The target is a PLAT domain-containing protein from Paenibacillus terrae.

Target sequence: MCFNMSHNYYATIYTSNVNNAGTDDDVYIQLIGTQGTEGDWYLDYDTNNDFEQGYIDTYILEAQKYIGPIKEILLYVKPTNKKSPDWRVDFIDIFTIYNGELSSQRFNVNTWIKSSDDNENYYLIDQYSTKSNNKTKVSSTTKVNKYGHGYKR

Starting binder sequence: QRSFFSFSFMSPEEKKELKKIFQEVNKILKEARQNGEITLEEMKNDIIALILALARLEEENQQ

Predicted structure:
Amino acid sequence: MCFNMSHNYYATIYTSNVNNAGTDDDVYIQLIGTQGTEGDWYLDYDTNNDFEQGYIDTYILEAQKYIGPIKEILLYVKPTNKKSPDWRVDFIDIFTIYNGELSSQRFNVNTWIKSSDDNENYYLIDQYSTKSNNKTKVSSTTKVNKYGHGYKR
Amino acid sequence: QRSFFSFSFMSPEEKKELKKIFQEVNKILKEARQNGEITLEEMKNDIIALILALARLEEENQQ
């Protein structure tokens, strides 16, 4: 018998270890699962400088329900009056426990998350196989607008 | 008094304490990685171990 409809996901975000990779912008994440979508979460711990160069930060993502394995992550930043607006992310690990078993999914980001007020830069990261011979999944990252239109060029 | 470790009924204060635990773990793992003391795969495994430990505490408190 379940007394609580909520369900925890955990995101570990690996900021790249390159110059100026960190950000002072507000960071947001949404999870798109096989059984629903949850978020958006504002990723903030009150007492730390989150998302500095080379940092690895883990956040609890409290969802209203289990939404299955995650298909895609929507990642974006909103500008602040602070400096250091752009952010480079290597990858994100998503963990959850369902039916007593932990799952771990890695999403390769490998790009700059640009801060912009023009079109609100949103980055959609999926797990997608290229040249996989049954061993390795390769994620792709596509810049989209709020309504999911991918950018080319 | 409610169990301090029950995640099914966590108060806002208990959730804040859990976030502080993850903040401290993040700091420790980051320093270990920067010092060359741990690999990225070892960090992932330590995070997994923490998550499993917290889930066991929640399960025990619900029984």
């Amino acid at each position: 018998m379940c007394f609580n409809m909520s369900h925890n996901y955990y995101a570990t975000i690996y900021t790249s270890n390159v110059n100026n990779a960190g950000t002072d912008d507000d960071v947001y994440i949404q999870l798109i699962g096989t059984q629903g979508t949850e978020g958006d979460w504002y990723l903030d711990y009150d007492t730390n400088n989150d998302f500095e160069q080379g940092y690895i930060d883990t956040y609890i993502l409290e969802a209203q329900k289990y939404i299955g394995p995650i298909k895609e992550i929507l990642l974006y930043v909103k500008p602040t009056n602070k400096k250091s607006p752009d952010w480079r992310v290597d990858f994100i690990d998503i963990f959850t426990i369902y039916n007593g078993e932990l799952s771990s999914q890695r999403f390769n980001v490998n790009t700059w998350i640009k801060s912009s007020d023009d079109n609100e830069n949103y980055y959609l990261i999926d797990q997608y196989s290229t040249k996989s011979n049954n061993k390795t999944k390769v994620s792709s990252t596509t810049k989209v607008n709020k309504y999911g239109h991918g950018y080319k060029r | 008094q409610r169990s301090f470790f029950s995640f099914s009924f966590m108060s806002p204060e208990e959730k804040k304490e859990l976030k502080k635990i993850f903040q401290e773990v993040n700091k420790i793992l980051k320093e270990a990685r920067q010092n060359g003391e741990i690999t990225l795969e070892e960090m992932k495994n330590d995070i997994i171990a923490l998550i499993l430990a917290l889930a066991r505490l929640e399960e025990e408190n619900q029984q």

Every structure and effect described here is computed, and none has been measured.

The first candidate edits the starting binder, which serves as the reference, with Ser8Arg/Phe22Ile/Ile48Glu/Ile51Val. The predicted effect is neutral, and the edits are dropped. On the binder's second helix, Val51 keeps isoleucine's contacts with target Tyr10, Phe95, Ile97 and Leu102, while Glu48 still lies against target Phe95 and Leu102 and adds a hydrogen bond to Ser104. On the first helix, Ile22 trades target Tyr10 for Tyr45, and loop residue 8 only grazes the target either way. The hydrophobic contacts largely survive, which may explain the tolerance.

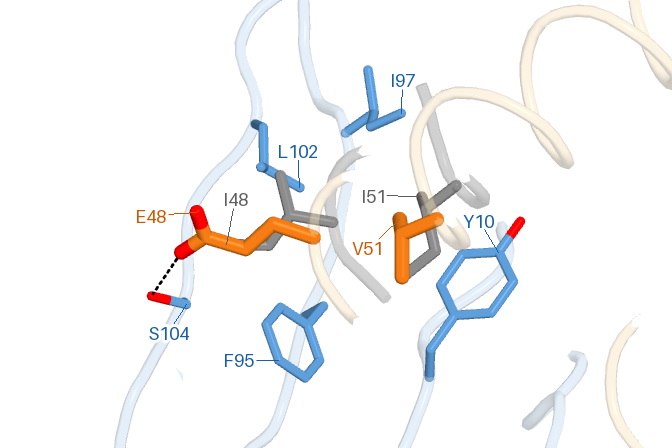
Ile51Val and Ile48Glu beside target Tyr10, Phe95, Ile97, Leu102 and Ser104, with old side chains gray, new ones orange and target residues blue. In every panel, a dashed line is a polar contact in that particular model; the text goes by what most predictions agree on, which may be fewer bonds.

Asn26Gly/Lys30Arg/Gln34Leu/Ile51Lys is expected to reduce affinity and is set aside. No reliable pose emerges, so only the old contacts offer clues. Glycine removes the side chain with which binder Asn26 hydrogen-bonds to target Thr58, and it tends to destabilize helices. Lys51 brings a charge to the nonpolar patch around target Phe95 and Ile97. Either could be costly, but the four edits cannot be separated.

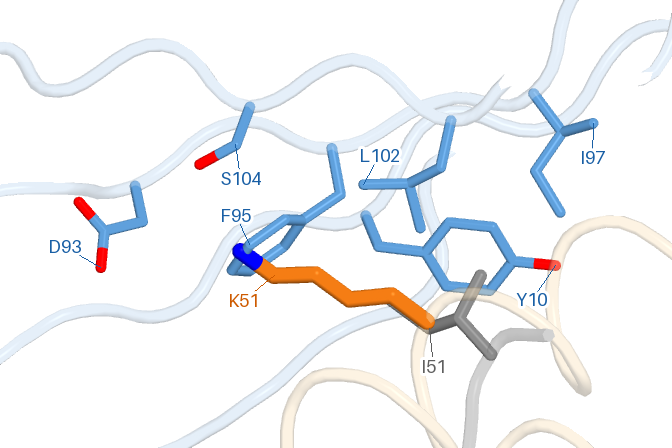
Ile51Lys laid onto the reference pose, near target Tyr10, Phe95, Ile97 and Leu102.

Phe5Asp leaves predicted affinity about the same and is not adopted. Neither side chain makes a steady target contact from this position in the binder's N-terminal loop. Elsewhere, binder Lys30 gains a salt bridge to target Asp57, while binder Lys44 loses its hydrogen bond to target Ser104.

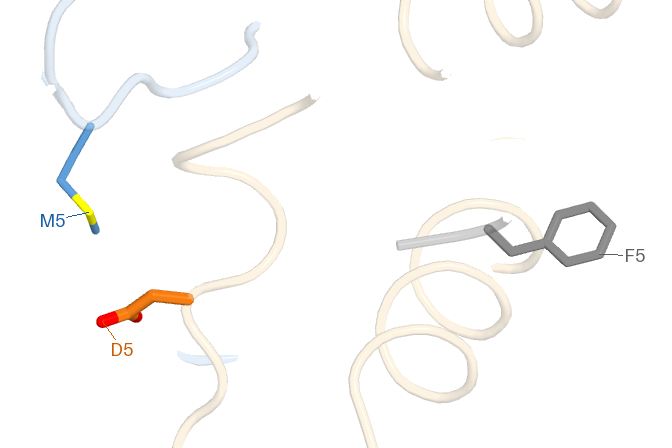
Phe5Asp near target Met5, with the old binder laid onto the new pose.

For Leu18Met, the predicted effect is neutral, so the reference stands. Leu18, on the first helix, rests against target Ile60, whereas the more flexible methionine finds no lasting partner. The pose shifts, and binder Phe4 and Phe7 reach target Asn99 and Met5 as several helix contacts disappear. These gains and losses may offset each other.

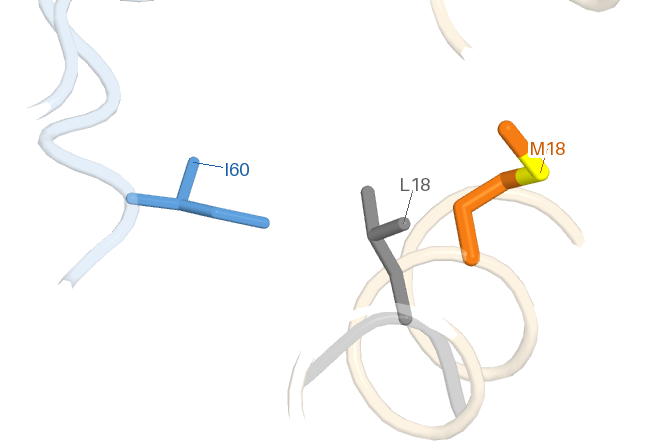
Leu18Met beside target Ile60.

Ser8Leu/Lys15Tyr/Lys30Trp/Ile48Leu has a negative predicted effect and is discarded. The complex cannot be modelled with confidence. In the reference, binder Lys15 forms a salt bridge with target Glu62, Lys30 hydrogen-bonds to target Tyr55, and Ile48 sits on target Phe95 and Leu102. Removing two positive charges that face an acidic surface is a plausible cause, though the changed shape at position 48 or the loop edit could also contribute.

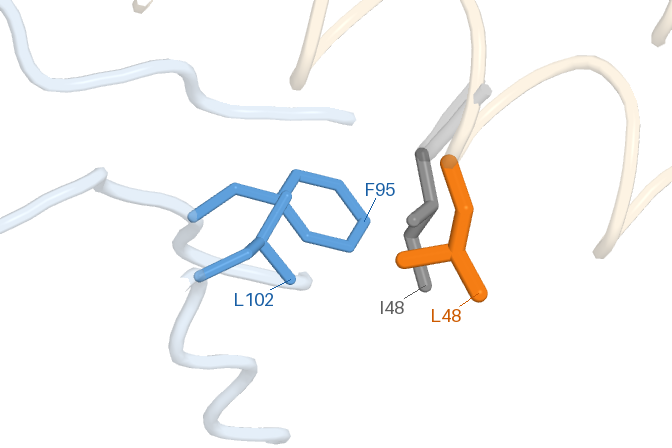
Ile48Leu laid onto the reference pose, beside target Phe95 and Leu102.

Ser3Asp/Ser8Gly/Gln23Tyr is expected to enhance affinity greatly, and this candidate becomes the reference. On the first helix, Gln23 touches target Tyr45 and hydrogen-bonds to Thr47. Tyr23 spreads across target Tyr45, Tyr59 and Ile60 and hydrogen-bonds to the Ile60 backbone, so it appears to suit a site offering both nonpolar surface and a polar partner. The pose shifts, bringing binder Lys30 into a salt bridge with target Asp57 and binder Gln34 against target Tyr55, while binder Leu18 and Leu40 lose contacts. Asp3 and Gly8 have no steady target partners. Tyr23 is thus the likeliest contributor, but the loop edits could act indirectly.

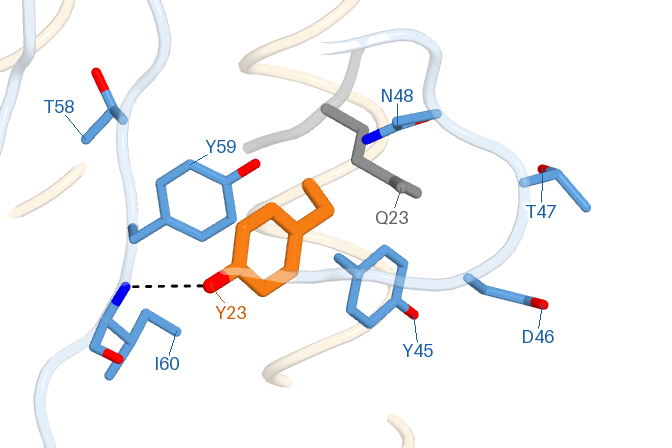
Gln23Tyr among target Tyr45, Thr47, Tyr59 and Ile60.

With Lys44Tyr, the predicted effect is positive, and the edit is carried forward. Lys44, on the second helix, lies against target Phe95 but holds its positive charge close to target Arg106. Tyrosine keeps the Phe95 contact and hydrogen-bonds to target Ser104. The gain belongs to this single edit and probably reflects relief from repulsion together with a good fit for an aromatic ring bearing a hydroxyl.

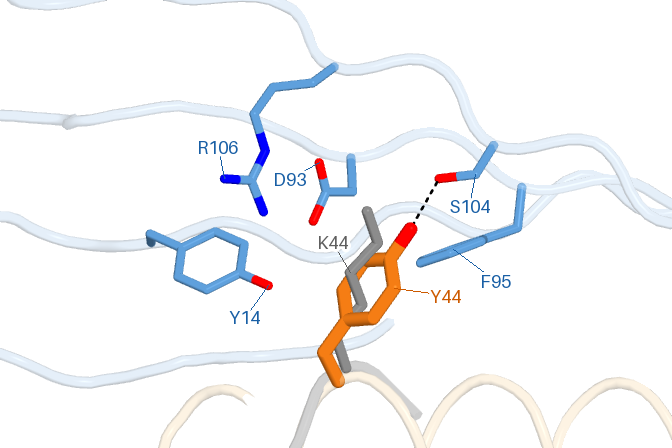
Lys44Tyr beside target Phe95, Ser104 and Arg106.

Arg33Tyr is expected to make little difference to affinity, and the reference is unchanged. Arg33, on the first helix, only brushes target Ile56, while tyrosine settles against it. Binder Ile47 meanwhile loses contact with target Phe95, which may cancel any benefit.

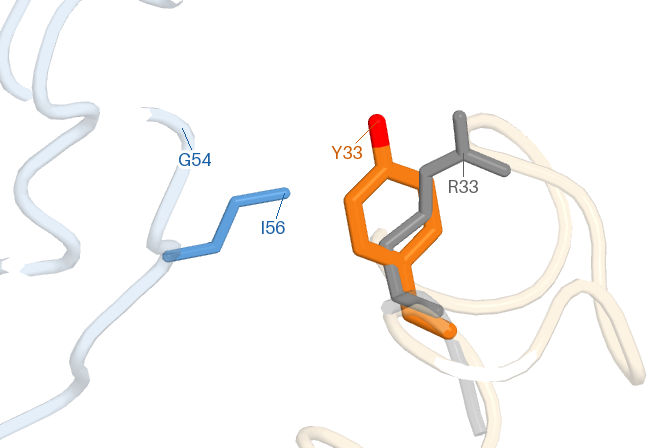
Arg33Tyr near target Gly54 and Ile56.

Phe5Asp/Arg33Tyr/Glu58Ile/Asn61Leu has a positive predicted effect, and all four edits enter the reference. The binder's N-terminal loop now engages the target: where Phe5 had no steady partner, Asp5 touches target Ile97 and makes hydrogen bonds through its backbone to target His7 and Asn8. Binder Ser6 and Phe7 add contacts with target Ser6 and Asn8, and Tyr33 again rests on target Ile56, although binder Asn26 loses its hydrogen bonds to target Thr58. Ile58 and Leu61, late in the second helix, make no lasting target contact.

Phe5Asp alone was neutral in the starting binder, as was Arg33Tyr in the preceding reference. The gain may therefore depend on the combination or on the surrounding sequence, and no single edit can take the credit.

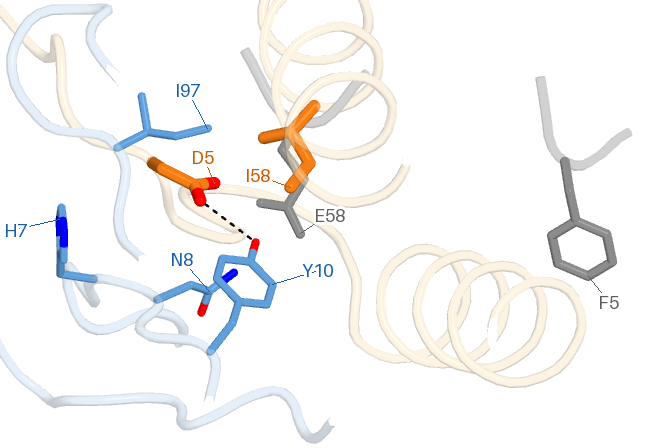
Phe5Asp and Glu58Ile with target His7, Asn8, Tyr10 and Ile97, the old binder laid onto the new pose.

The predicted effect of Phe4Tyr/Ser6Asn/Phe9Leu is neutral, and these loop edits are left behind. Binder Asn6 reproduces serine's contact and hydrogen bond with target Ser6. Tyr4 only skims target Ile97 and Gly100, and position 9 has no steady partner before or after, so the interface changes little.

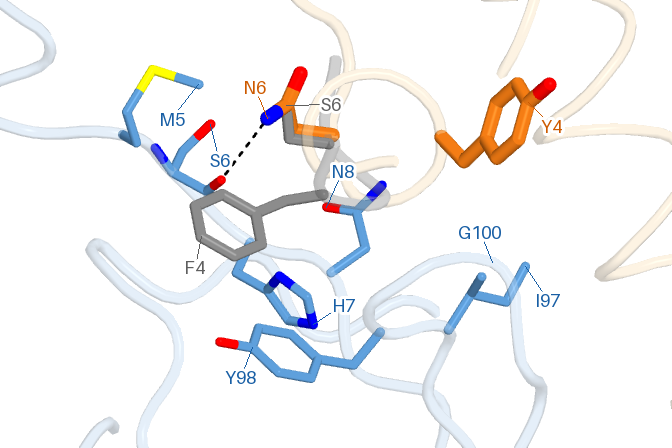
Ser6Asn and Phe4Tyr near target Ser6, Ile97 and Gly100.

Phe7Leu/Tyr23Phe/Gln34Tyr is expected to reduce affinity, so the reference is retained. Lacking the hydroxyl, binder Phe23 makes no hydrogen bond to the target Ile60 backbone, and it leaves target Tyr59 and Ile60 to lie against Tyr45 and Asp46. Binder Leu7 also gives up target Ile60, though its backbone bonds to target Ser6. Binder Tyr34 stays on target Tyr55 and adds a hydrogen bond to the Ile56 backbone, while binder Leu40 loses target Tyr14. The missing hydroxyl is an attractive explanation, but it is not tested alone.

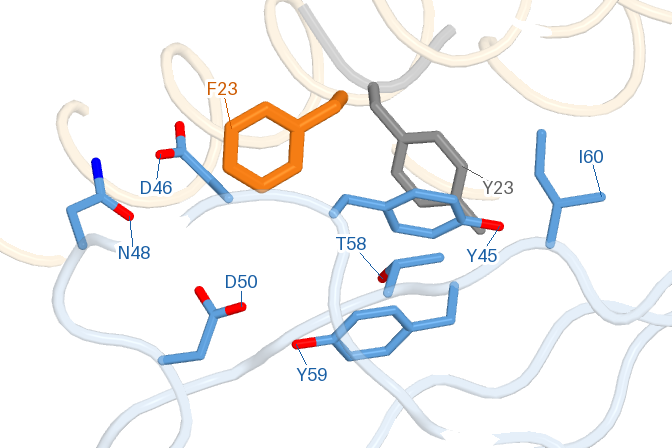
Tyr23Phe among target Tyr45, Asp46, Tyr59 and Ile60.

For Ile47His, the predicted effect is strongly negative, and the edit is rejected. Ile47, on the second helix, makes a hydrophobic contact with target Phe95. Histidine exchanges this for a hydrogen bond to target Thr58, and binder Lys30 loses its bond to the target Asn49 backbone. A polar ring probably fits poorly here and is costly to shield from water, more so than one hydrogen bond can repay.

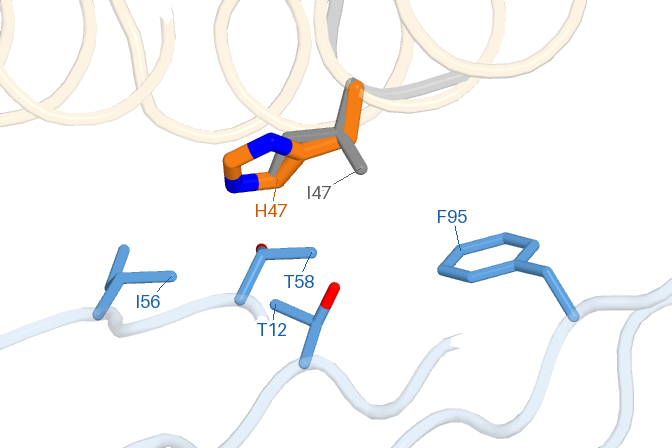
Ile47His among target Thr12, Ile56, Thr58 and Phe95.

Ser6Ala brings no appreciable change in predicted affinity and is not kept. Alanine gives up serine's hydrogen bond to the backbone of target Ser6 and only grazes that residue and His7. The backbone pairing between binder Asp5 and target Asn8 also disappears, suggesting that these loop bonds contribute little individually.

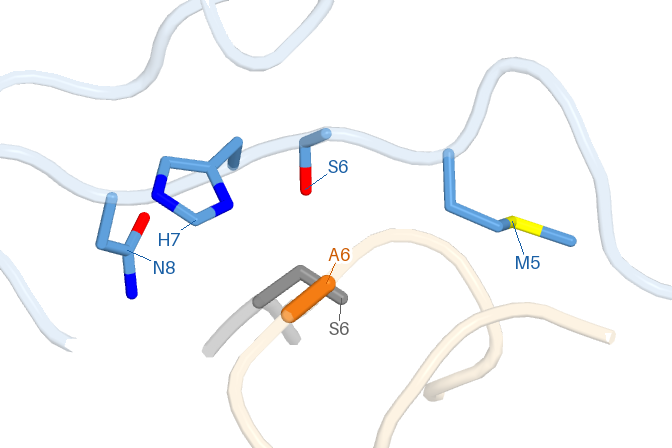
Ser6Ala beside target Ser6, His7 and Asn8.

Asn26Asp is likewise neutral in its predicted effect, leaving the reference in place. By now this first-helix position hardly reaches target Thr58, with either side chain. Binder Asp3 and Asp5 gain contacts with target His7, Asn8 and Tyr10, while binder Lys30 loses those with target Asn49 and Tyr55, perhaps an even exchange.

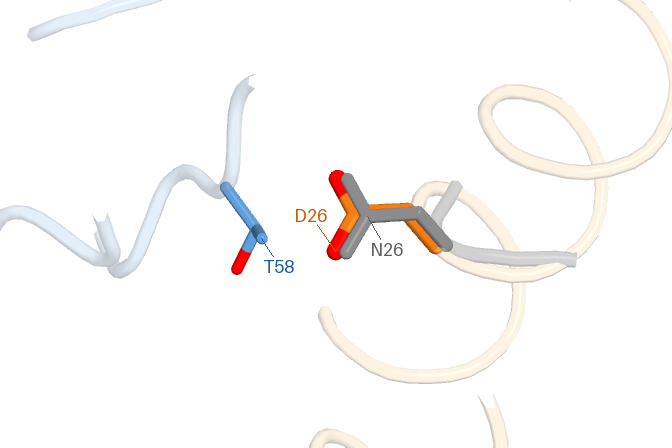
Asn26Asp near target Thr58.

With Asp3Asn, predicted affinity holds steady, and the edit is passed over. Binder Asp3 makes glancing contact with target Asn99 and Gly100, and asparagine is equally tentative near target Met5. The negative charge at this loop position seems dispensable.

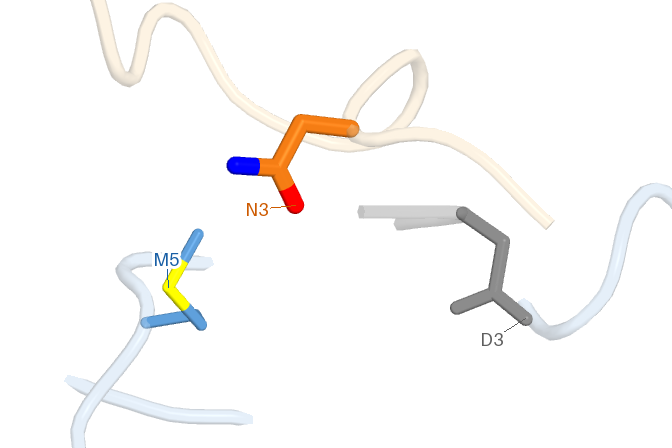
Asp3Asn near target Met5, with the old binder laid onto the new pose.

Phe7Val has a neutral predicted effect and is not taken up. Binder Phe7 lies against target Asn8, Ile60 and Glu62, whereas the smaller valine has no steady partner, and several neighboring loop contacts vanish too. The contacts do not explain why so much can be lost at no apparent cost.

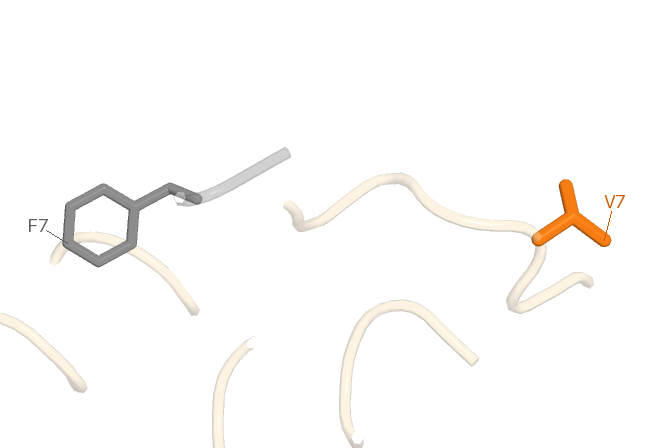
Phe7Val, with the old binder laid onto the new pose and no target residue close enough to draw.

The best design is the reference established by Phe5Asp/Arg33Tyr/Glu58Ile/Asn61Leu, which also carries Ser3Asp/Ser8Gly/Gln23Tyr and Lys44Tyr. Its interface is modelled with confidence, and its predicted affinity is far greater than that of the starting binder.

Final binder sequence: QRDFDSFGFMSPEEKKELKKIFYEVNKILKEAYQNGEITLEEMYNDIIALILALARLIEELQQ

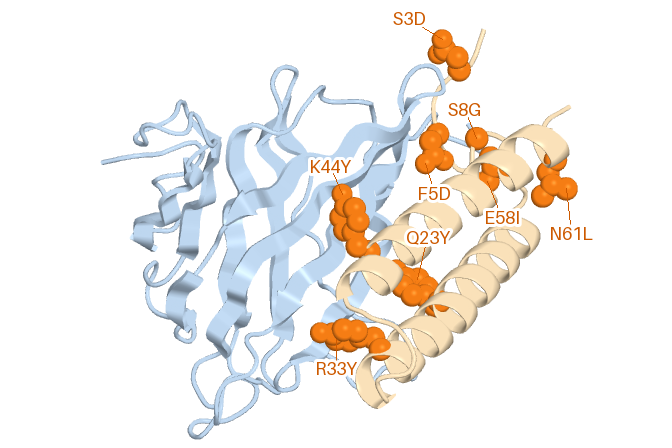
The final complex, with the target pale blue, the binder pale orange and side chains that differ from the start shown as orange spheres.

Against this target, the predictions favor a second helix that covers target Tyr10, Phe95, Ile97 and Leu102 with the nonpolar side chains of binder Ile47, Ile48, Ile51 and Leu52. Position 47 is sensitive, with isoleucine strongly preferred to histidine, whereas glutamate at 48 and valine at 51 are tolerated within one combination. At binder position 44, tyrosine is favored over lysine, since it meets target Phe95 and Ser104 without placing a positive charge beside Arg106.

On the first helix, the predictions favor tyrosine at position 23, spanning target Tyr45, Tyr59 and Ile60 and bonding to the backbone, next to a hydrophobic residue at 22. Binder lysines 15, 19 and 30 complement target Glu62, Asp50 and Asp57. Evidence for these first-helix preferences comes from grouped edits and modelled contacts, so it is less certain. The binder's N-terminal loop accepts varied side chains. The changes to avoid, as predicted, are histidine at 47, a return to lysine at 44 and, more tentatively, lysine at 51, loss of the hydroxyl at 23, or aromatic replacements for both Lys15 and Lys30.